The target is a nucleoside-triphosphatase from Oxalobacter aliiformigenes, or possibly one domain of it. Its binding site is a hydrophobic patch formed by helices, bordered by charged side chains that include arginines on nearby loops and a strand.

The target sequence is: MIIAITGSRGKGKSFTLEKIAKSLRSKTTSLGGVISRSIVRGENHHGYELLCVGSGRSLPLATPCQNTGTSSSGSTIRFGAYRFFTESLQLGNRTISEDLGKNCLFIDEVGRWEMEGGGWSRNLDAIRNRKLPTLIGIRRGLVQLVSYKWKLDISSIFDLDTMSFQYVANEILKKLDETPTTKN

The starting design, a helical minibinder of 71 residues, is: MVQLIIEIAEVFKDDGETPEIAEAFEAVARETGTLARLLELYEEMQKLLRQYEDAGDYGELPRPFIELAQQ

All structures and effects on binding described here are computed, not measured.

At the start, the binder's first helix lays L4, I8 and V11 against target Q144, L145 and G141/L142, while its E7, D14 and D15 form salt bridges with target R140, R139 and R112. The third helix sets L35, A36, L39 and Y42 over the patch around target L145 and Y148, and its E43, Q46 and R50 meet target K149, R112 and E116. Each step mutates the incumbent, meaning the best binder so far.

If a variant with I8H and Y42F were built, would it bind better than the starting design? Probably not; it is predicted to fall far short. Binder I8 rests on target L145, and Y42 on target M115, L142 and L145, but the double mutant cannot be placed reliably on the target. A polar histidine may suit this greasy patch poorly, although the step cannot separate the two mutations.

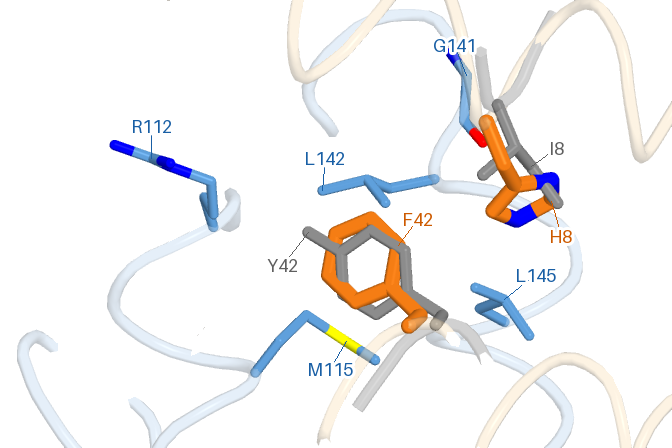
I8H and Y42F are shown near target M115, L142 and L145, with old side chains gray, new ones orange and target residues blue. Only one of the repeated predictions is pictured each time, with dashes for its possible hydrogen bonds; the text goes by what most predictions agree on, which may be fewer bonds.

Should D15R go into an affinity-maturation round? No; it is expected to undermine binding severely. Binder D15 lies against target R112 and forms a salt bridge with it, whereas the arginine variant has no convincing bound arrangement. Reversing the charge probably turns an attraction into a repulsion.

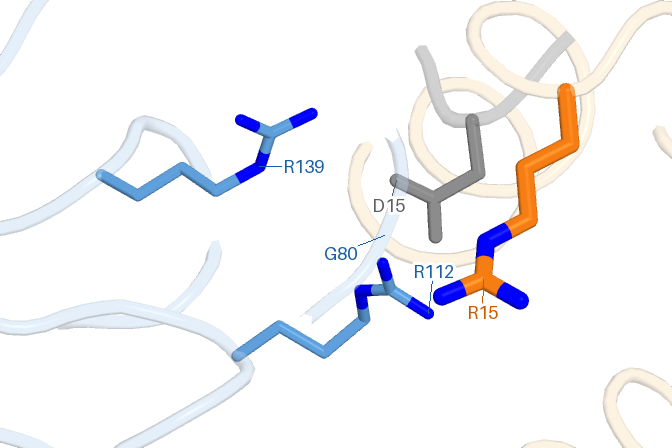
D15R is shown with target G80, R112 and R139.

Is D14E bad news for binding? No, good news: predicted binding rises, and this variant becomes the incumbent. The glutamate keeps the salt bridge to target R139 with a side chain one carbon longer. Elsewhere, binder F12 and E17 engage target R112 and binder L38 reaches target L145, while binder V11 and Q46 stop packing against target G141 and R112. The extra reach may let the binder settle more comfortably.

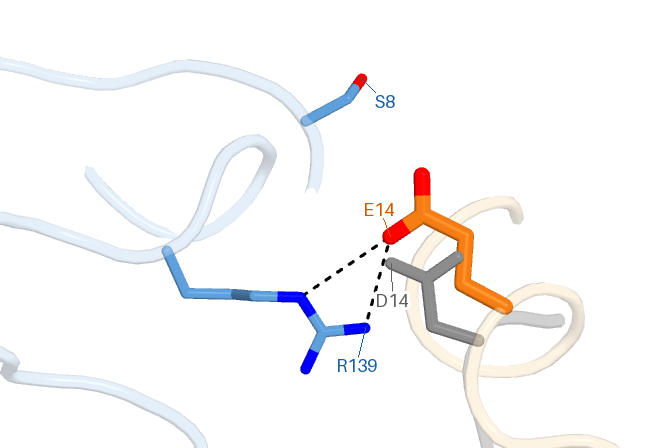
D14E is shown with target S8 and R139.

Do E43D and Q46E together undermine what the incumbent does well? Yes, predicted binding drops sharply. In the incumbent, E43 pairs with target K149, and Q46 hydrogen-bonds to target R112 and E116; the variant's position on the target is uncertain. Aspartate may be too short for the lysine, and the new glutamate may repel target E116, but neither mutation can be blamed alone.

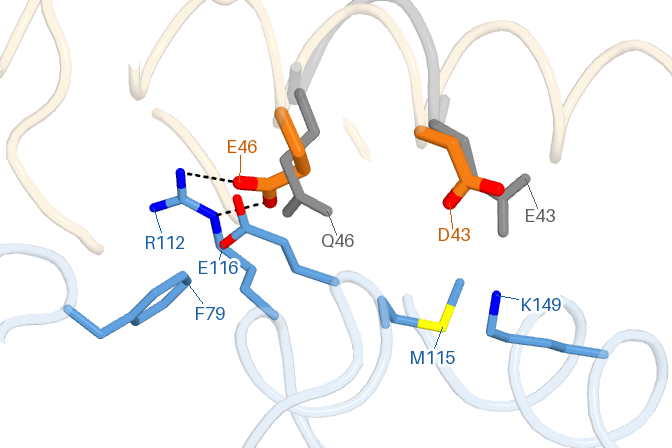
E43D and Q46E are shown with target R112, E116 and K149.

Would a Q3R variant beat the incumbent at binding the target? Probably not; it is computed to fall short. Neither glutamine nor arginine at this first-helix position keeps in contact with the target. Binder Q46 does lose its packing against target E116, but that distant change offers no clear explanation.

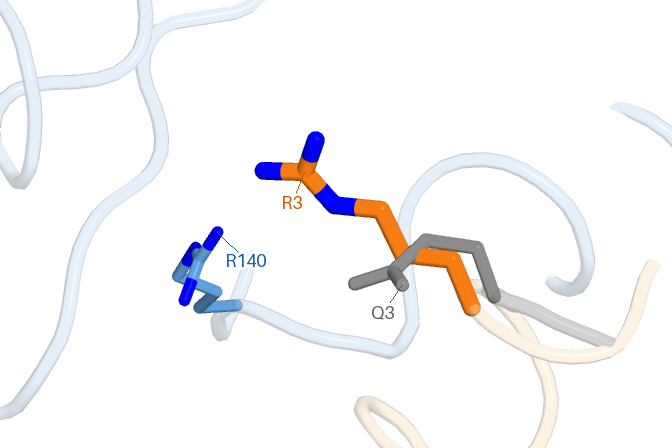
Q3R is shown with target R140.

Do L4F and E7L belong in a maturation round? No; together they are predicted to weaken binding greatly. Binder F4 sits against target Q144 as the leucine does, but L7 only grazes target R140 and G141, giving up the salt bridge to R140. Binder V11 regains its contact with target G141, which is not enough. The lost charge pair, the bulkier ring or both could be responsible.

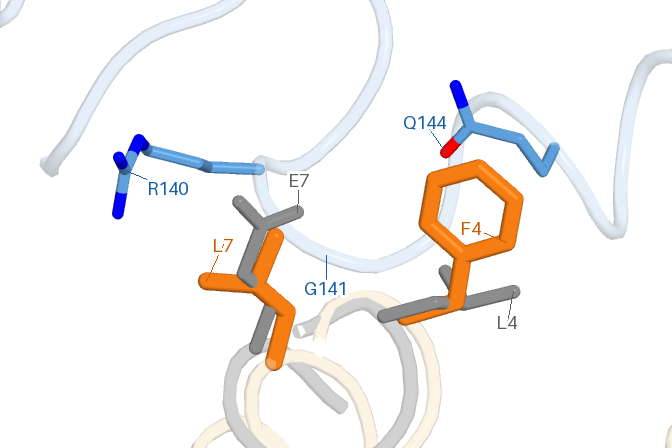
L4F and E7L are shown with target R140, G141 and Q144.

Does I8A spell trouble for binding? Yes, modelled binding suffers badly. The isoleucine in the binder's first helix presses on target L145, and with alanine there, no dependable complex emerges. A lone methyl group probably leaves a gap over the patch. The earlier loss involving histidine also fits a need for a sizeable nonpolar side chain here.

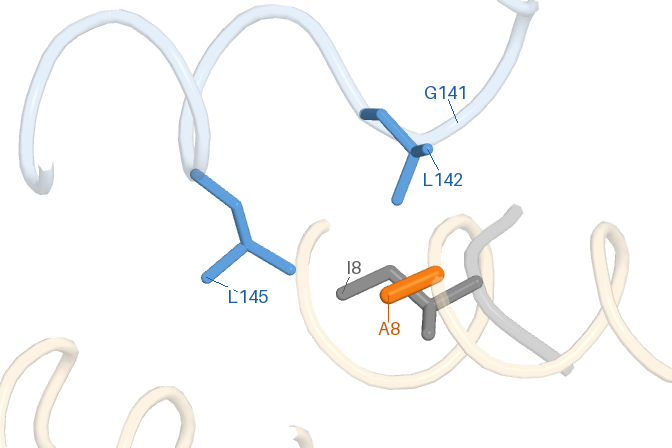
I8A is shown with target G141, L142 and L145.

Does combining Y42F with Q70R undercut the incumbent's strengths? No, it is predicted to build on them, and both mutations are carried forward. Binder F42 covers target M115, L142 and L145 just as tyrosine does, while position 70, in the fourth helix, makes no lasting contact before or after. Binder Q46 gains packing on target R112 and a hydrogen bond to its backbone; binder D15 stops packing on that arginine, and E7 loses its salt bridge to target R140.

Dropping the hydroxyl may suit the nonpolar surroundings, though the credit belongs to the pair. The result also points to I8H as the likelier culprit in the first step.

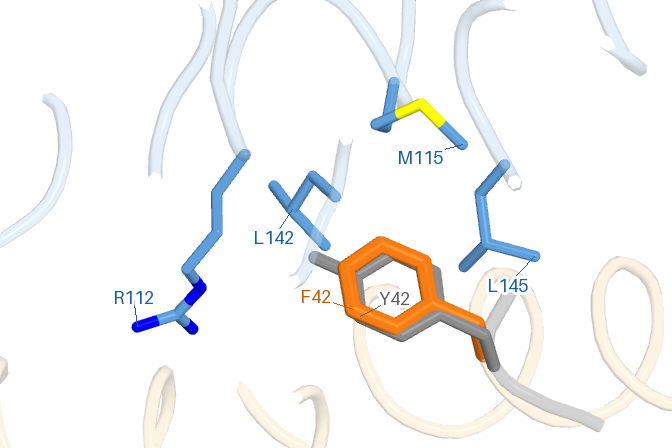
Y42F is shown with target R112, M115, L142 and L145.

Assuming the L35F variant were made, would it outdo the incumbent? Probably not; its expected binding is weaker. The ring keeps the leucine's contact with target Y148 and adds target Q144. However, binder F12 and E17 let go of target R112, binder D15 packs there instead, and binder E53 switches its salt bridge from target R78 to R112. The added bulk may shift the binder at a cost to the wider interface.

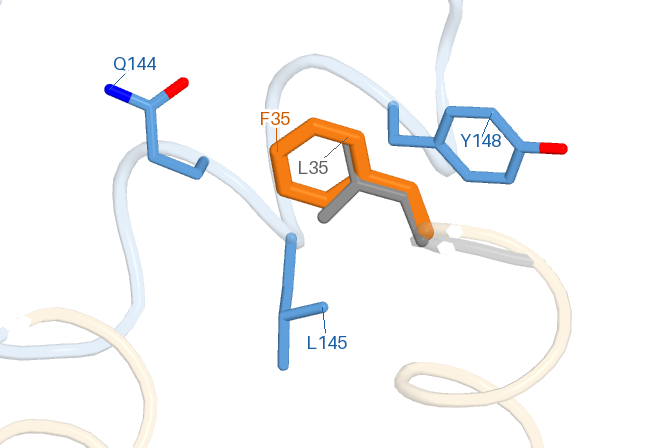
L35F is shown with target Q144, L145 and Y148.

Should L49I be taken into affinity maturation? Yes; it boosts predicted binding and joins the incumbent. Leucine and isoleucine at this third-helix position both merely brush target R112, so the contacts do not explain the gain.

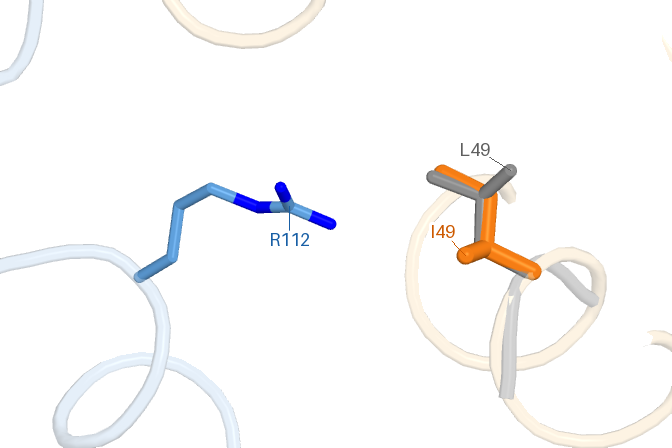
L49I is shown with target R112.

Is E43D on its own bad news? Yes, computed binding suffers. Binder E43 forms a salt bridge with target K149, whereas aspartate makes only glancing contact with target M115 and K149. Since the charge is unchanged, reach seems to be what matters.

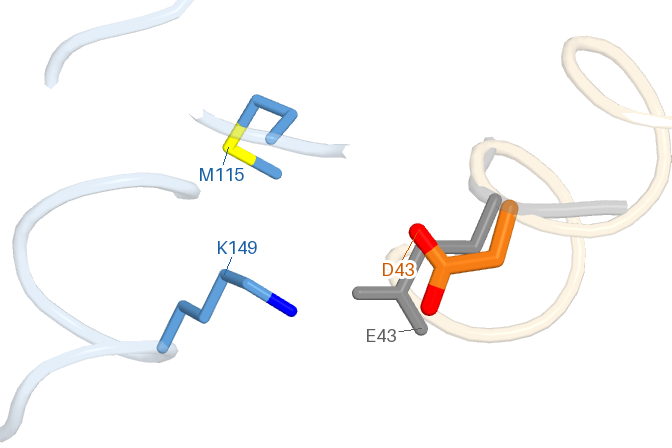
E43D is shown with target M115 and K149.

Does E43I erode what the incumbent already achieves? Yes, it is predicted to weaken binding. Isoleucine only skims target M115 and K149 and has no charge to offer the lysine, and binder V11 also slips off target G141. As with aspartate, the missing salt bridge is the likely cause.

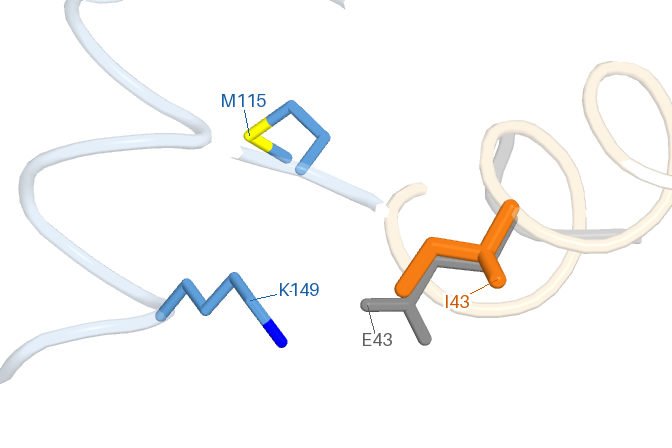
E43I is shown with target M115 and K149.

Would a variant carrying E44L bind better than the incumbent? Most likely, yes, according to the prediction, and it becomes the new incumbent. Neither side chain at binder position 44 has a steady partner on the target, so the contacts leave this unexplained. An effect on the third helix itself, or on overall charge, is possible.

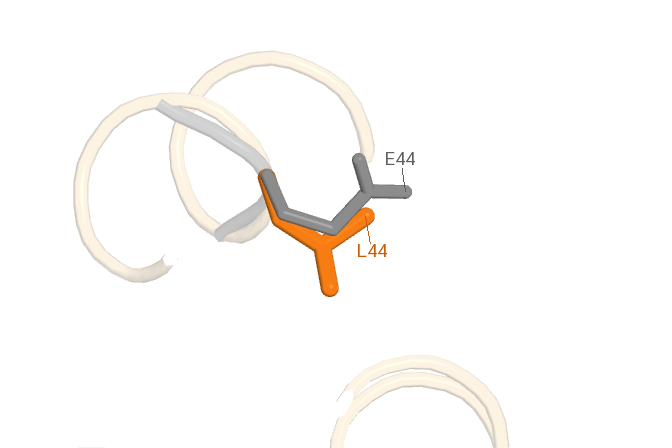
E44L is shown with no target residue close enough to be drawn.

Should Q3R go into a maturation round on this updated background? It is optional; predicted binding is about the same, and the incumbent stays. Binder position 3 again makes no persistent contact with either side chain. Set beside the earlier loss, this suggests that a mutation's effect can depend on the surrounding sequence.

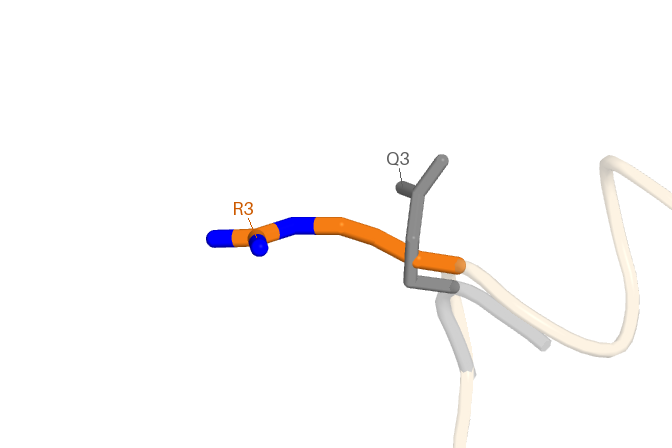
Q3R is shown with no target residue near enough to appear.

Are T18P and Q46G bad news for binding? No, the predicted news is neutral, and neither is adopted. Binder position 18, in a loop, has no regular target contact as threonine or proline. Glycine at 46 gives up the glutamine's packing and hydrogen bonds with target R112 and hardly reaches target E116. Those bonds may be worth less than they appear, or the proline may offset their loss.

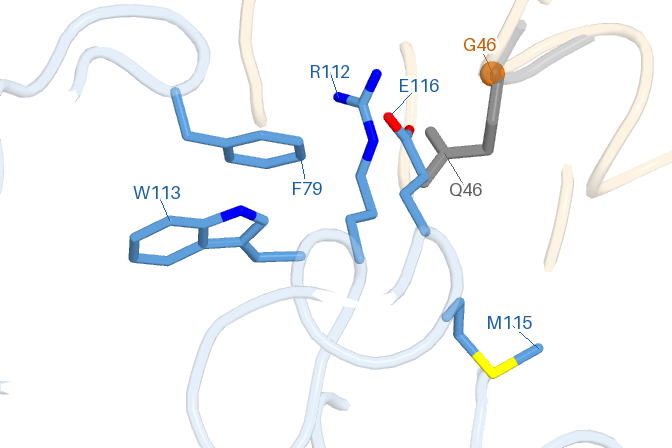
Q46G is shown with target R112, W113, M115 and E116.

Does E43W undermine the incumbent's hold on the target? Yes, and the predicted loss is large. The tryptophan leans on target E116 in place of the salt bridge to target K149, while binder V11 gains contact with target R139. Every replacement tried at position 43 gives up that bridge, and fitting a bulky ring among charged residues may add a further penalty.

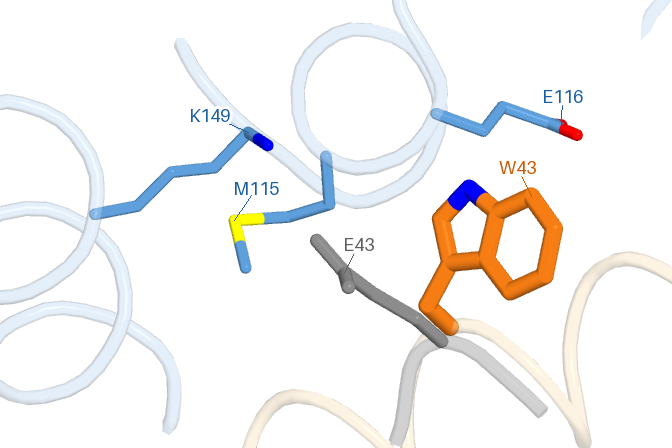
E43W is shown with target M115, E116 and K149.

The best design overall carries D14E, Y42F, E44L, L49I and Q70R. It is predicted to bind far better than the start, and its interface is modelled with confidence.

Its sequence is: MVQLIIEIAEVFKEDGETPEIAEAFEAVARETGTLARLLELFELMQKLIRQYEDAGDYGELPRPFIELARQ

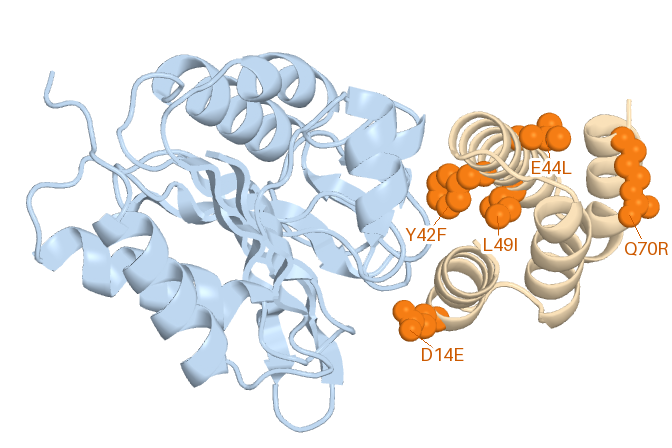
The whole final complex is shown with the target pale blue, the binder pale orange and the side chains that differ from the start as orange spheres.

For this target, the predictions favor a nonpolar center over target M115, L142, L145 and Y148. That means a substantial aliphatic side chain such as isoleucine at binder position 8, an aromatic ring at 42, and leucine in preference to phenylalanine at 35, with binder L38 and L39 alongside. Phenylalanine at 42 is favored in company with Q70R, and binder I49 and L44 help for reasons the contacts do not reveal.

Around that center, the predictions favor acids that reach the target's basic rim: glutamate at binder position 14 for target R139, aspartate at 15 for target R9, R112 and R139, and glutamate at 43 for target K149. The final model also pairs binder E17 with target R112, binder R50 with target E116, and binder E53 and D54 with target R78, though no step tests these. The changes to avoid are shrinking binder position 8, putting a positive charge at 15, combining L4F with E7L, and making 43 shorter or hydrophobic.